The binder, a nanobody, covers a patch of a bacterial protein annotated as containing a putative thioesterase domain. The patch spans an arginine-rich helix end, the turn after it and neighbouring strands.

Target: MKGQSLNEQAVQQYLYDHIPLSRAMQVEVSSVQPDEVILSAPLAPNINHQKTVFGGSASAVAILAAWSLLHVRLDAAGIKSQLVIQSNTMQYELPISGTFTARATIAEPAAWQRFVRTFERRGRARISVTSVLEYEGRQAGCLQGEFVALAPVAN

Starting nanobody: QVQLVESGGGLVQPGGSLRLSCAASGFPGYYVIMGWYRQAPGKQRELVARFITPNIAKYADSVKGRFTISGDNAKNTVYLQMNSLKPEDTAVYYCNADVWPIRNIDESYDYWGQGTQVTVSS

The two are predicted to dock like this:
């Protein structure tokens, strides 16, 4: 343990510095917890012509939440890796017409342990992360993301 | 054309040291994780060490504290520093490359070097 964990402001600054689209979408990091990350985003920069959130923005924020959860946990574990998304599925369930959140979690606690053990053994591992979109207290969508951590190559 | 070139084996007295090296080439478009295995006469091939990242390495229990694996990912090269060698470390040591394409971590291939003999004997 390096004595400090990534907090909300550090994660938000990282996203803005390395993923300029997150700044354009005005993503904010609302909560960073060991088992959960919550991002929020407003309507205005993410609006479509129907006055709701553009589906691409919704899925992007959901992906960023899931990525951020894994990033925080890998950092806390002292694991250097390249973290990328391999695939995802997104269900759009209700229209979003205001500020919304994406809540990322890993459904099974054992999945994280298997992910770390596999990475430490093989230099690569896959894990599924769930990111739920919420608007006005209701679930508006759900993303299942398959992420891979890879041992860094010549960095 | 895939190549694994091992070096550094030899005859050494108990308590001595050897350093093995292995350089891999011929894997454009692939990720490579390298390590060392060994096989003594009449025994199964066993993992000695795998280099995952500079901060993560796996070791067989029998070599922990005595052997150190290191690597240079820019050159696809790994080294095994073997200290405090014992007669039971006598074996052919094989370089292994676990190789997979950038696009799919579930596709993997093992490549093996020809082996280098390490003999620990008075």
């Amino acid at each position: 343990m390096k004595g400090q964990s990534l907090n909300e402001q550090a994660v938000q600054q990282y996203l803005y510095d390395h993923i300029p689209l997150s700044r354009a979408m005005q993503v904010e990091v609302s909560s960073v917890q060991p088992d959960e990350v919550i991002l929020s985003a407003p309507l205005a920069p993410n609006i479509n012509h129907q006055k709701t959130v553009f589906g691409g923005s919704a899925s992007a924020v959901a992906i960023l939440a899931a990525w951020s959860l894994l990033h925080v946990r890998l950092d806390a574990a002292g694991i250097k890796s390249q973290l990328v998304i391999q695939s995802n599925t997104m269900q759009y369930e209700l229209p979003i017409s205001g500020t919304f959140t994406a809540r990322a979690t890993i459904a099974e606690p054992a999945a994280w342990q298997r992910f770390v053990r596999t990475f430490e053994r093989r230099g690569r591992a896959r894990i599924s992360v769930t990111s739920v979109l919420e608007y006005e207290g209701r679930q508006a969508g759900c993303l299942q993301g398959e992420f891979v951590a890879l041992a860094p190559v010549a960095n | 054309q895939v190549q694994l070139v091992e070096s550094g084996g030899g005859l050494v007295q108990p308590g001595g040291s050897l350093r093995l090296s292995c350089a891999a080439s011929g894997f454009p478009g692939y990720y490579v994780i390298m390590g060392w295995y060994r096989q003594a006469p009449g025994k199964q091939r066993e993992l000695v060490a795998r280099f995952i990242t500079p901060n993560i390495a796996k070791y067989a229990d029998s070599v922990k504290g005595r052997f150190t694996i290191s690597g240079d990912n820019a050159k696809n090269t790994v080294y095994l520093q073997m200290n405090s060698l014992k007669p039971e470390d006598t074996a052919v040591y094989y370089c292994n490359a676990d190789v997979w394409p950038i696009r799919n971590i579930d596709e993997s291939y093992d490549y093996w070097g020809q082996g280098t003999q390490v003999t620990v004997s008075s």

Every structure and outcome here is computed, and none is measured. Numbering runs sequentially along each chain, with no antibody scheme. Each round makes substitutions in the binder's parent sequence, the best design so far.

Q: Do glycine 29 to phenylalanine and isoleucine 33 to valine reduce affinity for the target?

A: Yes, predicted affinity decreases. In the parent's CDR1, Gly29 has no steady contact and Ile33 rests on the target's Gly123. The variant cannot be placed confidently, and either substitution could be responsible.

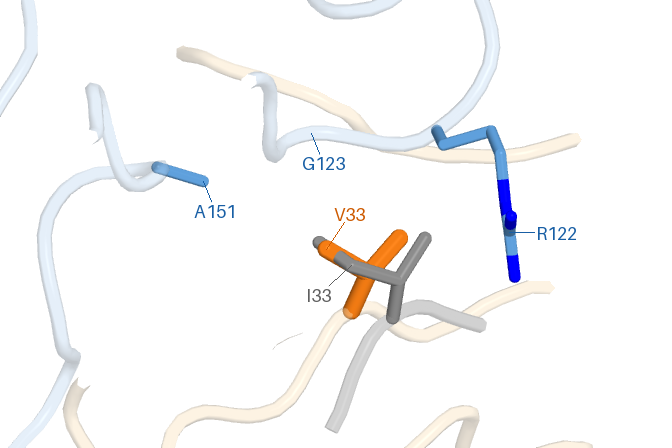
Isoleucine 33 to valine near Arg122, Gly123 and Ala151, with old side chains gray, new ones orange and target residues blue. Throughout, dashed lines are the polar contacts of just the one model drawn; the text counts only contacts that most of the models share.

Q: Should proline 101 to threonine be considered a gain-of-binding variant?

A: Yes, it gains predicted binding and becomes the parent sequence. Neither residue steadily touches the target, but neighbouring Ile102 now packs against the target's Gln86. Removing proline's rigid ring may let CDR3 settle closer.

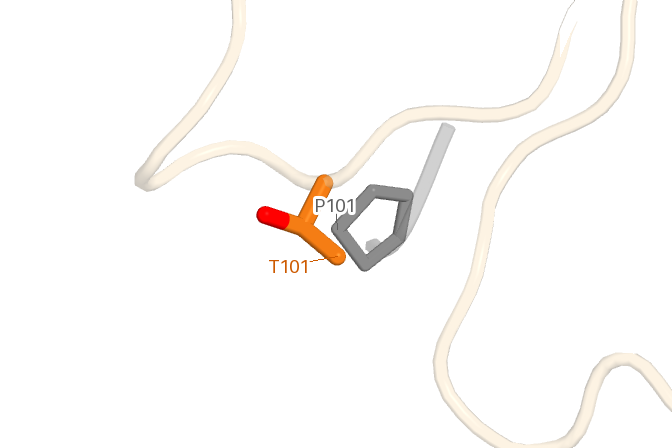
Proline 101 to threonine, with no target residue close enough to draw.

Q: Would you expect threonine 53 to valine to loosen the binder's hold?

A: Yes, the modelled hold loosens sharply. Thr53 in CDR2 lies against the target's Phe119 and Ala151, whereas the variant has no reliable pose. Valine is similar in size, so threonine's hydroxyl may matter, although the contacts do not show how.

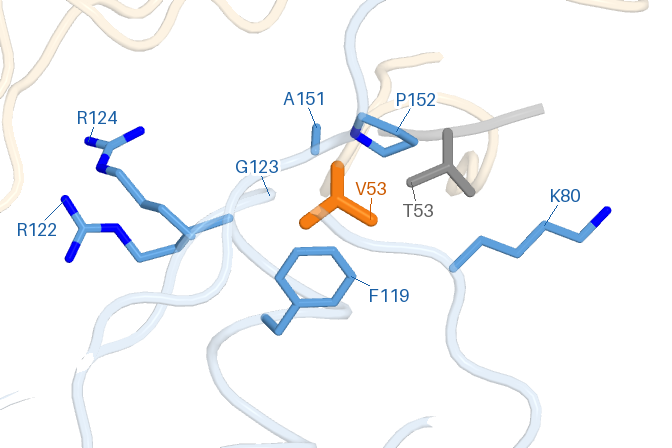
Threonine 53 to valine near the target's Phe119, Ala151 and Pro152.

Q: Characterise the effect of threonine 53 to valine with aspartate 106 to asparagine.

A: Very unfavourable: predicted binding suffers, and no convincing pose emerges. Asparagine lacks the charge for Asp106's salt bridge to the target's Arg126, but Val53 alone is already enough to explain the loss.

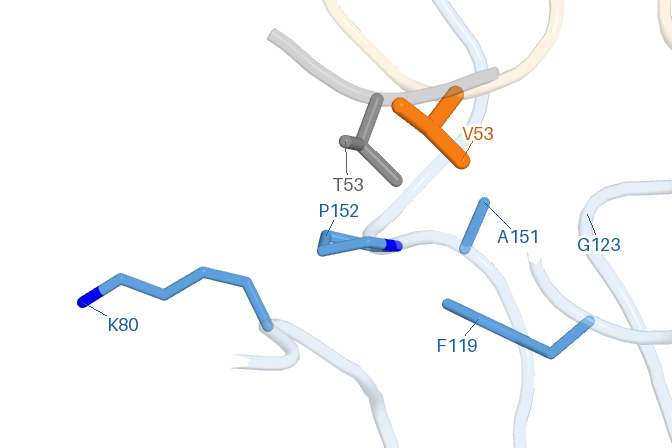
Threonine 53 to valine near the target's Lys80, Phe119 and Ala151.

Q: Do isoleucine 52 to glutamate and aspartate 98 to glutamate reduce affinity?

A: Yes, predicted affinity falls steeply, leaving the pose uncertain. The parent's Ile52 packs against the target's Arg122 and Gly123, and Asp98 forms a salt bridge with Arg124. Burying a charge or lengthening the bridging side chain could each spoil the fit.

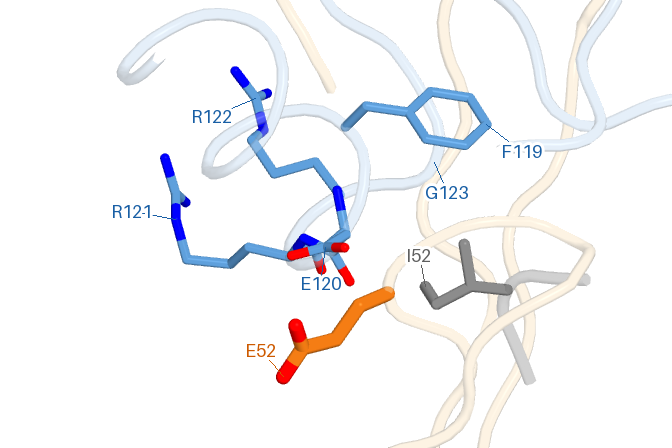
Isoleucine 52 to glutamate near the target's Arg121, Arg122 and Gly123.

Q: Should tyrosine 31 to methionine with threonine 53 to tyrosine count as a gain of binding?

A: No, it loses much predicted binding and has no dependable pose. The pair removes the ring that meets the target's Leu150 and puts a much larger side chain beside Phe119 and Ala151, possibly crowding them.

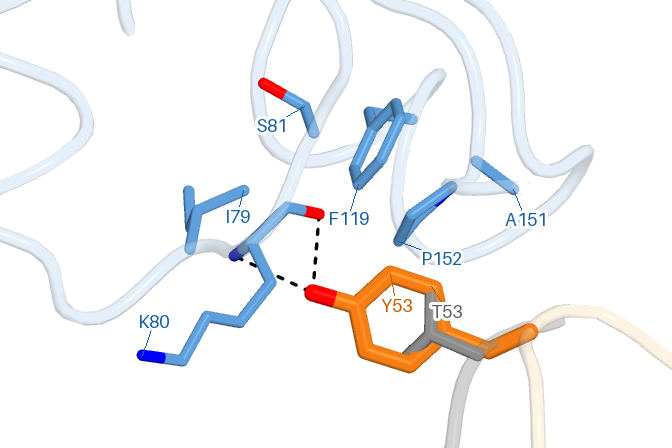
Threonine 53 to tyrosine near the target's Lys80, Phe119 and Ala151.

Q: Would you expect isoleucine 33 to lysine and isoleucine 102 to histidine to loosen the hold?

A: Yes, the modelled hold loosens greatly, with no settled pose. Ile33 covers the target's Gly123, while Ile102 packs on Gln86 and Leu150 and hydrogen-bonds to Gln86 through the backbone. Both sites probably prefer nonpolar side chains, though their effects cannot be separated.

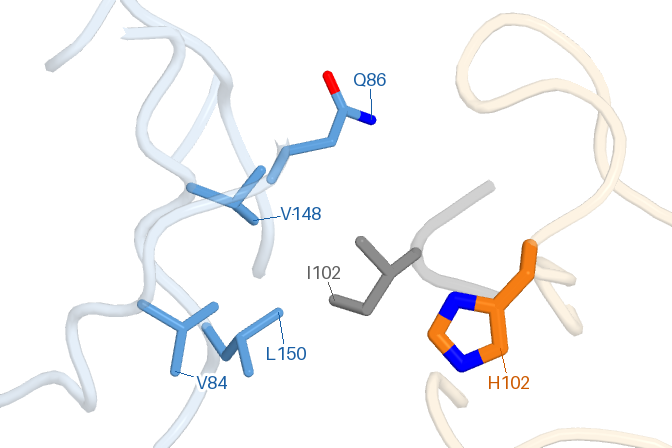
Isoleucine 102 to histidine near the target's Val84, Gln86 and Leu150.

Q: Characterise the effect of tryptophan 100 to phenylalanine with isoleucine 105 to leucine.

A: Favourable: predicted binding improves, and both enter the parent sequence. Phe100 keeps tryptophan's contact with the target's Arg124 and adds Leu150. Leu105 still packs on Arg124, Ala125, Arg126 and Val148, and adds a backbone hydrogen bond to Arg122 beside the one to Arg124. Together they seem to fit CDR3 more snugly against the strands.

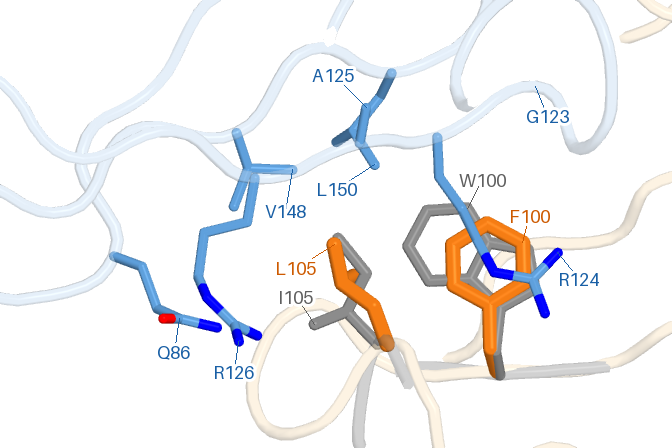
Tryptophan 100 to phenylalanine and isoleucine 105 to leucine near the target's Arg124, Val148 and Leu150.

Q: Do aspartate 98 to asparagine and phenylalanine 100 to tyrosine reduce affinity?

A: Yes, predicted affinity decreases. Tyr100 keeps phenylalanine's contacts, but position 98's salt bridge to the target's Arg124 becomes a neutral hydrogen bond, and Ile52 loses contact with Arg122. The missing charge is a plausible cause, though it is not tested alone.

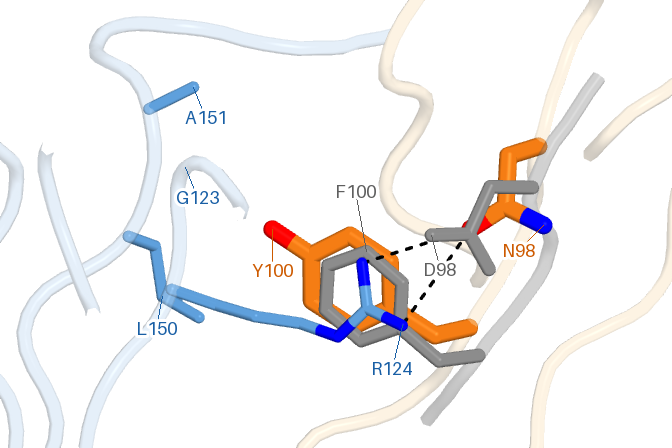
Aspartate 98 to asparagine and phenylalanine 100 to tyrosine near the target's Arg124 and Leu150.

Q: Should isoleucine 33 to phenylalanine with phenylalanine 100 to leucine count as a gain of binding?

A: No, it loses heavily in the prediction and cannot be placed reliably. A ring may be too bulky against the target's Gly123, while leucine lacks the flat face that Phe100 offers Arg124 and Leu150.

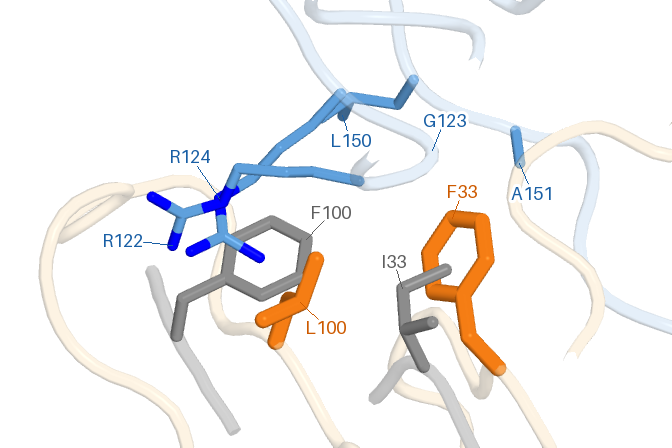
Isoleucine 33 to phenylalanine and phenylalanine 100 to leucine near the target's Gly123, Arg124 and Leu150.

Q: Would you expect phenylalanine 100 to aspartate and aspartate 106 to isoleucine to loosen the hold?

A: Yes, the modelled hold loosens drastically, and the pose becomes doubtful. The pair removes both the ring against the target's Arg124 and Leu150 and Asp106's salt bridge, which now goes to Arg122. Placement of charge seems to matter, since net charge is unchanged.

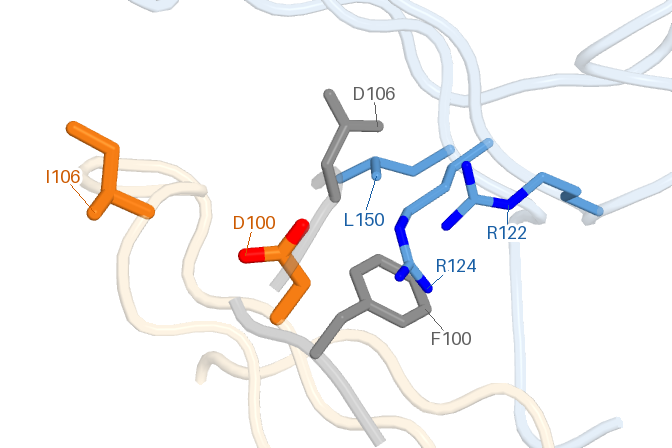
Phenylalanine 100 to aspartate and aspartate 106 to isoleucine near the target's Arg122, Arg124 and Leu150.

Q: Characterise the effect of isoleucine 33 to valine with leucine 105 to isoleucine.

A: Neutral: predicted binding is about the same, and the parent stays. Val33 only grazes the target's Gly123 and its neighbours. Ile105 loses the backbone bond to Arg122 and the packing on Arg124, while the binder's Glu107 gains a backbone bond to Arg124, perhaps compensating. Valine's tolerance here casts suspicion on Phe29 in the first round.

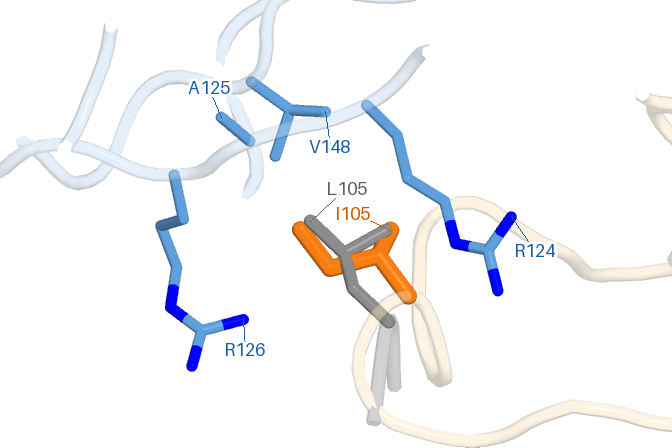
Leucine 105 to isoleucine near the target's Arg124, Ala125, Arg126 and Val148.

Q: Do lysine 58 to isoleucine and asparagine 104 to aspartate reduce affinity?

A: No, predicted affinity increases, and both join the parent sequence. Lys58 only brushes the target's Glu120 and Arg121, whereas Ile58 packs against Arg121. Position 104 makes no steady contact in either form. Both substitutions make the binder less positive, which may suit this arginine-rich patch.

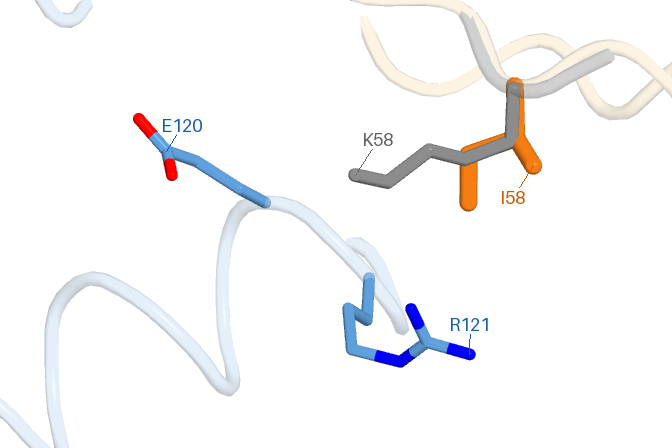
Lysine 58 to isoleucine near the target's Glu120 and Arg121.

Q: Should tyrosine 31 to glutamate with isoleucine 33 to leucine count as a gain of binding?

A: No, predicted binding drops sharply, without a credible pose. Glutamate is probably a poor partner for the target's nonpolar Leu150, and leucine's different branching may fit Gly123 less well.

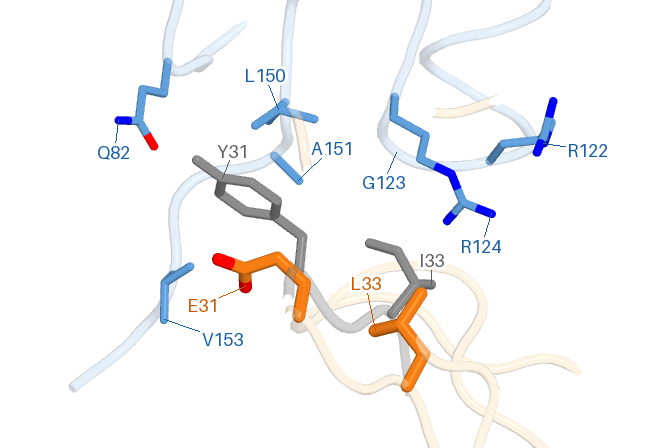
Tyrosine 31 to glutamate and isoleucine 33 to leucine near the target's Gly123, Leu150 and Val153.

Q: Would you expect isoleucine 52 to alanine and serine 108 to arginine to loosen the hold?

A: Yes, the modelled hold loosens severely, and placement is uncertain. Alanine may be too short to cover the target's Arg122 and Gly123. Arginine replaces a serine that hydrogen-bonds to Arg124, potentially setting like charges together.

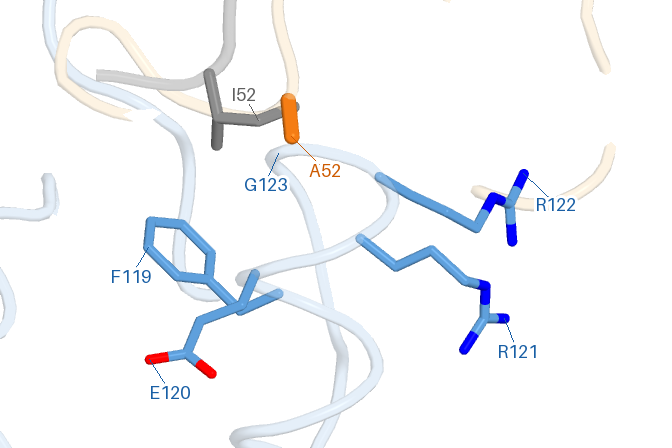
Isoleucine 52 to alanine near the target's Phe119, Arg122 and Gly123.

Q: Characterise the effect of isoleucine 33 to phenylalanine with leucine 105 to threonine.

A: Very unfavourable: predicted binding suffers, with no trustworthy pose. Phe33 may again crowd the target's Gly123, and threonine offers less nonpolar surface to Arg124, Ala125, Arg126 and Val148.

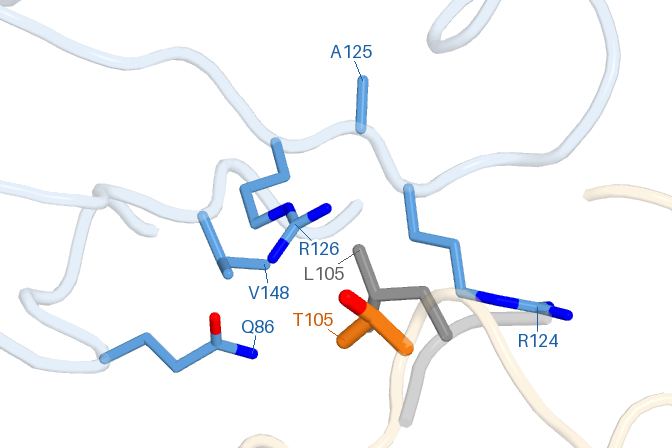
Leucine 105 to threonine near the target's Ala125, Arg126 and Val148.

Q: Does serine 108 to valine reduce affinity?

A: No, predicted affinity seems steady, and the parent is kept. Valine gives up the hydrogen bond to the target's Arg124, only skimming it and Arg122, and Leu105 loses contact with Ala125. Both interactions appear dispensable.

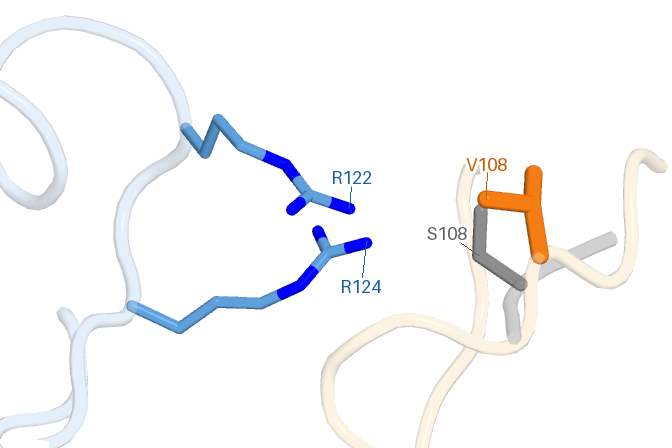
Serine 108 to valine near the target's Arg122 and Arg124.

Q: Should threonine 53 to tyrosine with isoleucine 58 to lysine count as a gain of binding?

A: No, it loses much predicted binding, and no clear pose remains. Thr53 now sits against the target's Phe119 and Pro152, and Ile58 against Arg121. Earlier parents accommodate Lys58, so the bulky tyrosine is the likelier cause.

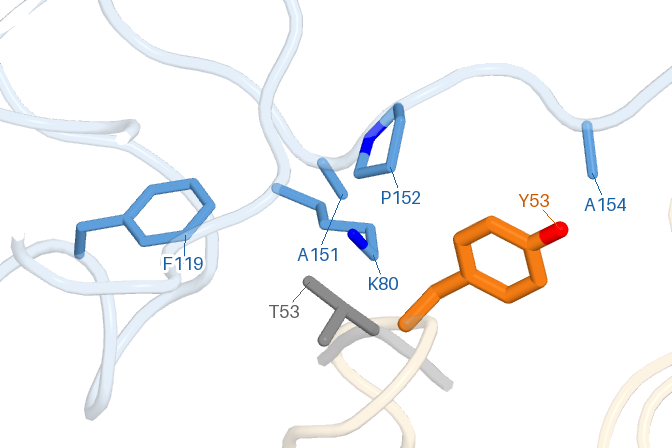
Threonine 53 to tyrosine near the target's Phe119, Ala151 and Pro152.

The best design carries Ile58, Phe100, Thr101, Asp104 and Leu105. Its predicted binding is far better than the starting nanobody's, and its modelled interface is moderately confident.

Final nanobody: QVQLVESGGGLVQPGGSLRLSCAASGFPGYYVIMGWYRQAPGKQRELVARFITPNIAIYADSVKGRFTISGDNAKNTVYLQMNSLKPEDTAVYYCNADVFTIRDLDESYDYWGQGTQVTVSS

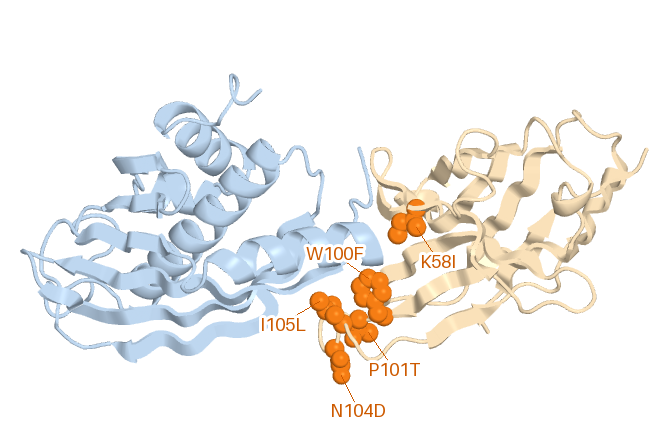
The final complex, with the target pale blue, the binder pale orange and the changed side chains as orange spheres.

For this target, the predictions favour nonpolar packing flanked by well-placed acids. In CDR3, that means Asp98 and an aromatic residue at 100 against the target's Arg124, Ile102 by Gln86 and Leu150, leucine or isoleucine at 105 over Arg126 and Val148, and Asp106 near Arg122. Threonine is preferred to proline at 101.

In the other loops, they favour Tyr31 on the target's Leu150, isoleucine or valine at 33 by Gly123, Ile52 on Arg122, Thr53 by Phe119 and Ile58 on Arg121. The clearest thing to avoid is valine at 53. Evidence from paired substitutions also argues against bulky rings at 33 or 53, charges at the nonpolar contacts, and removing the acids that meet the arginines.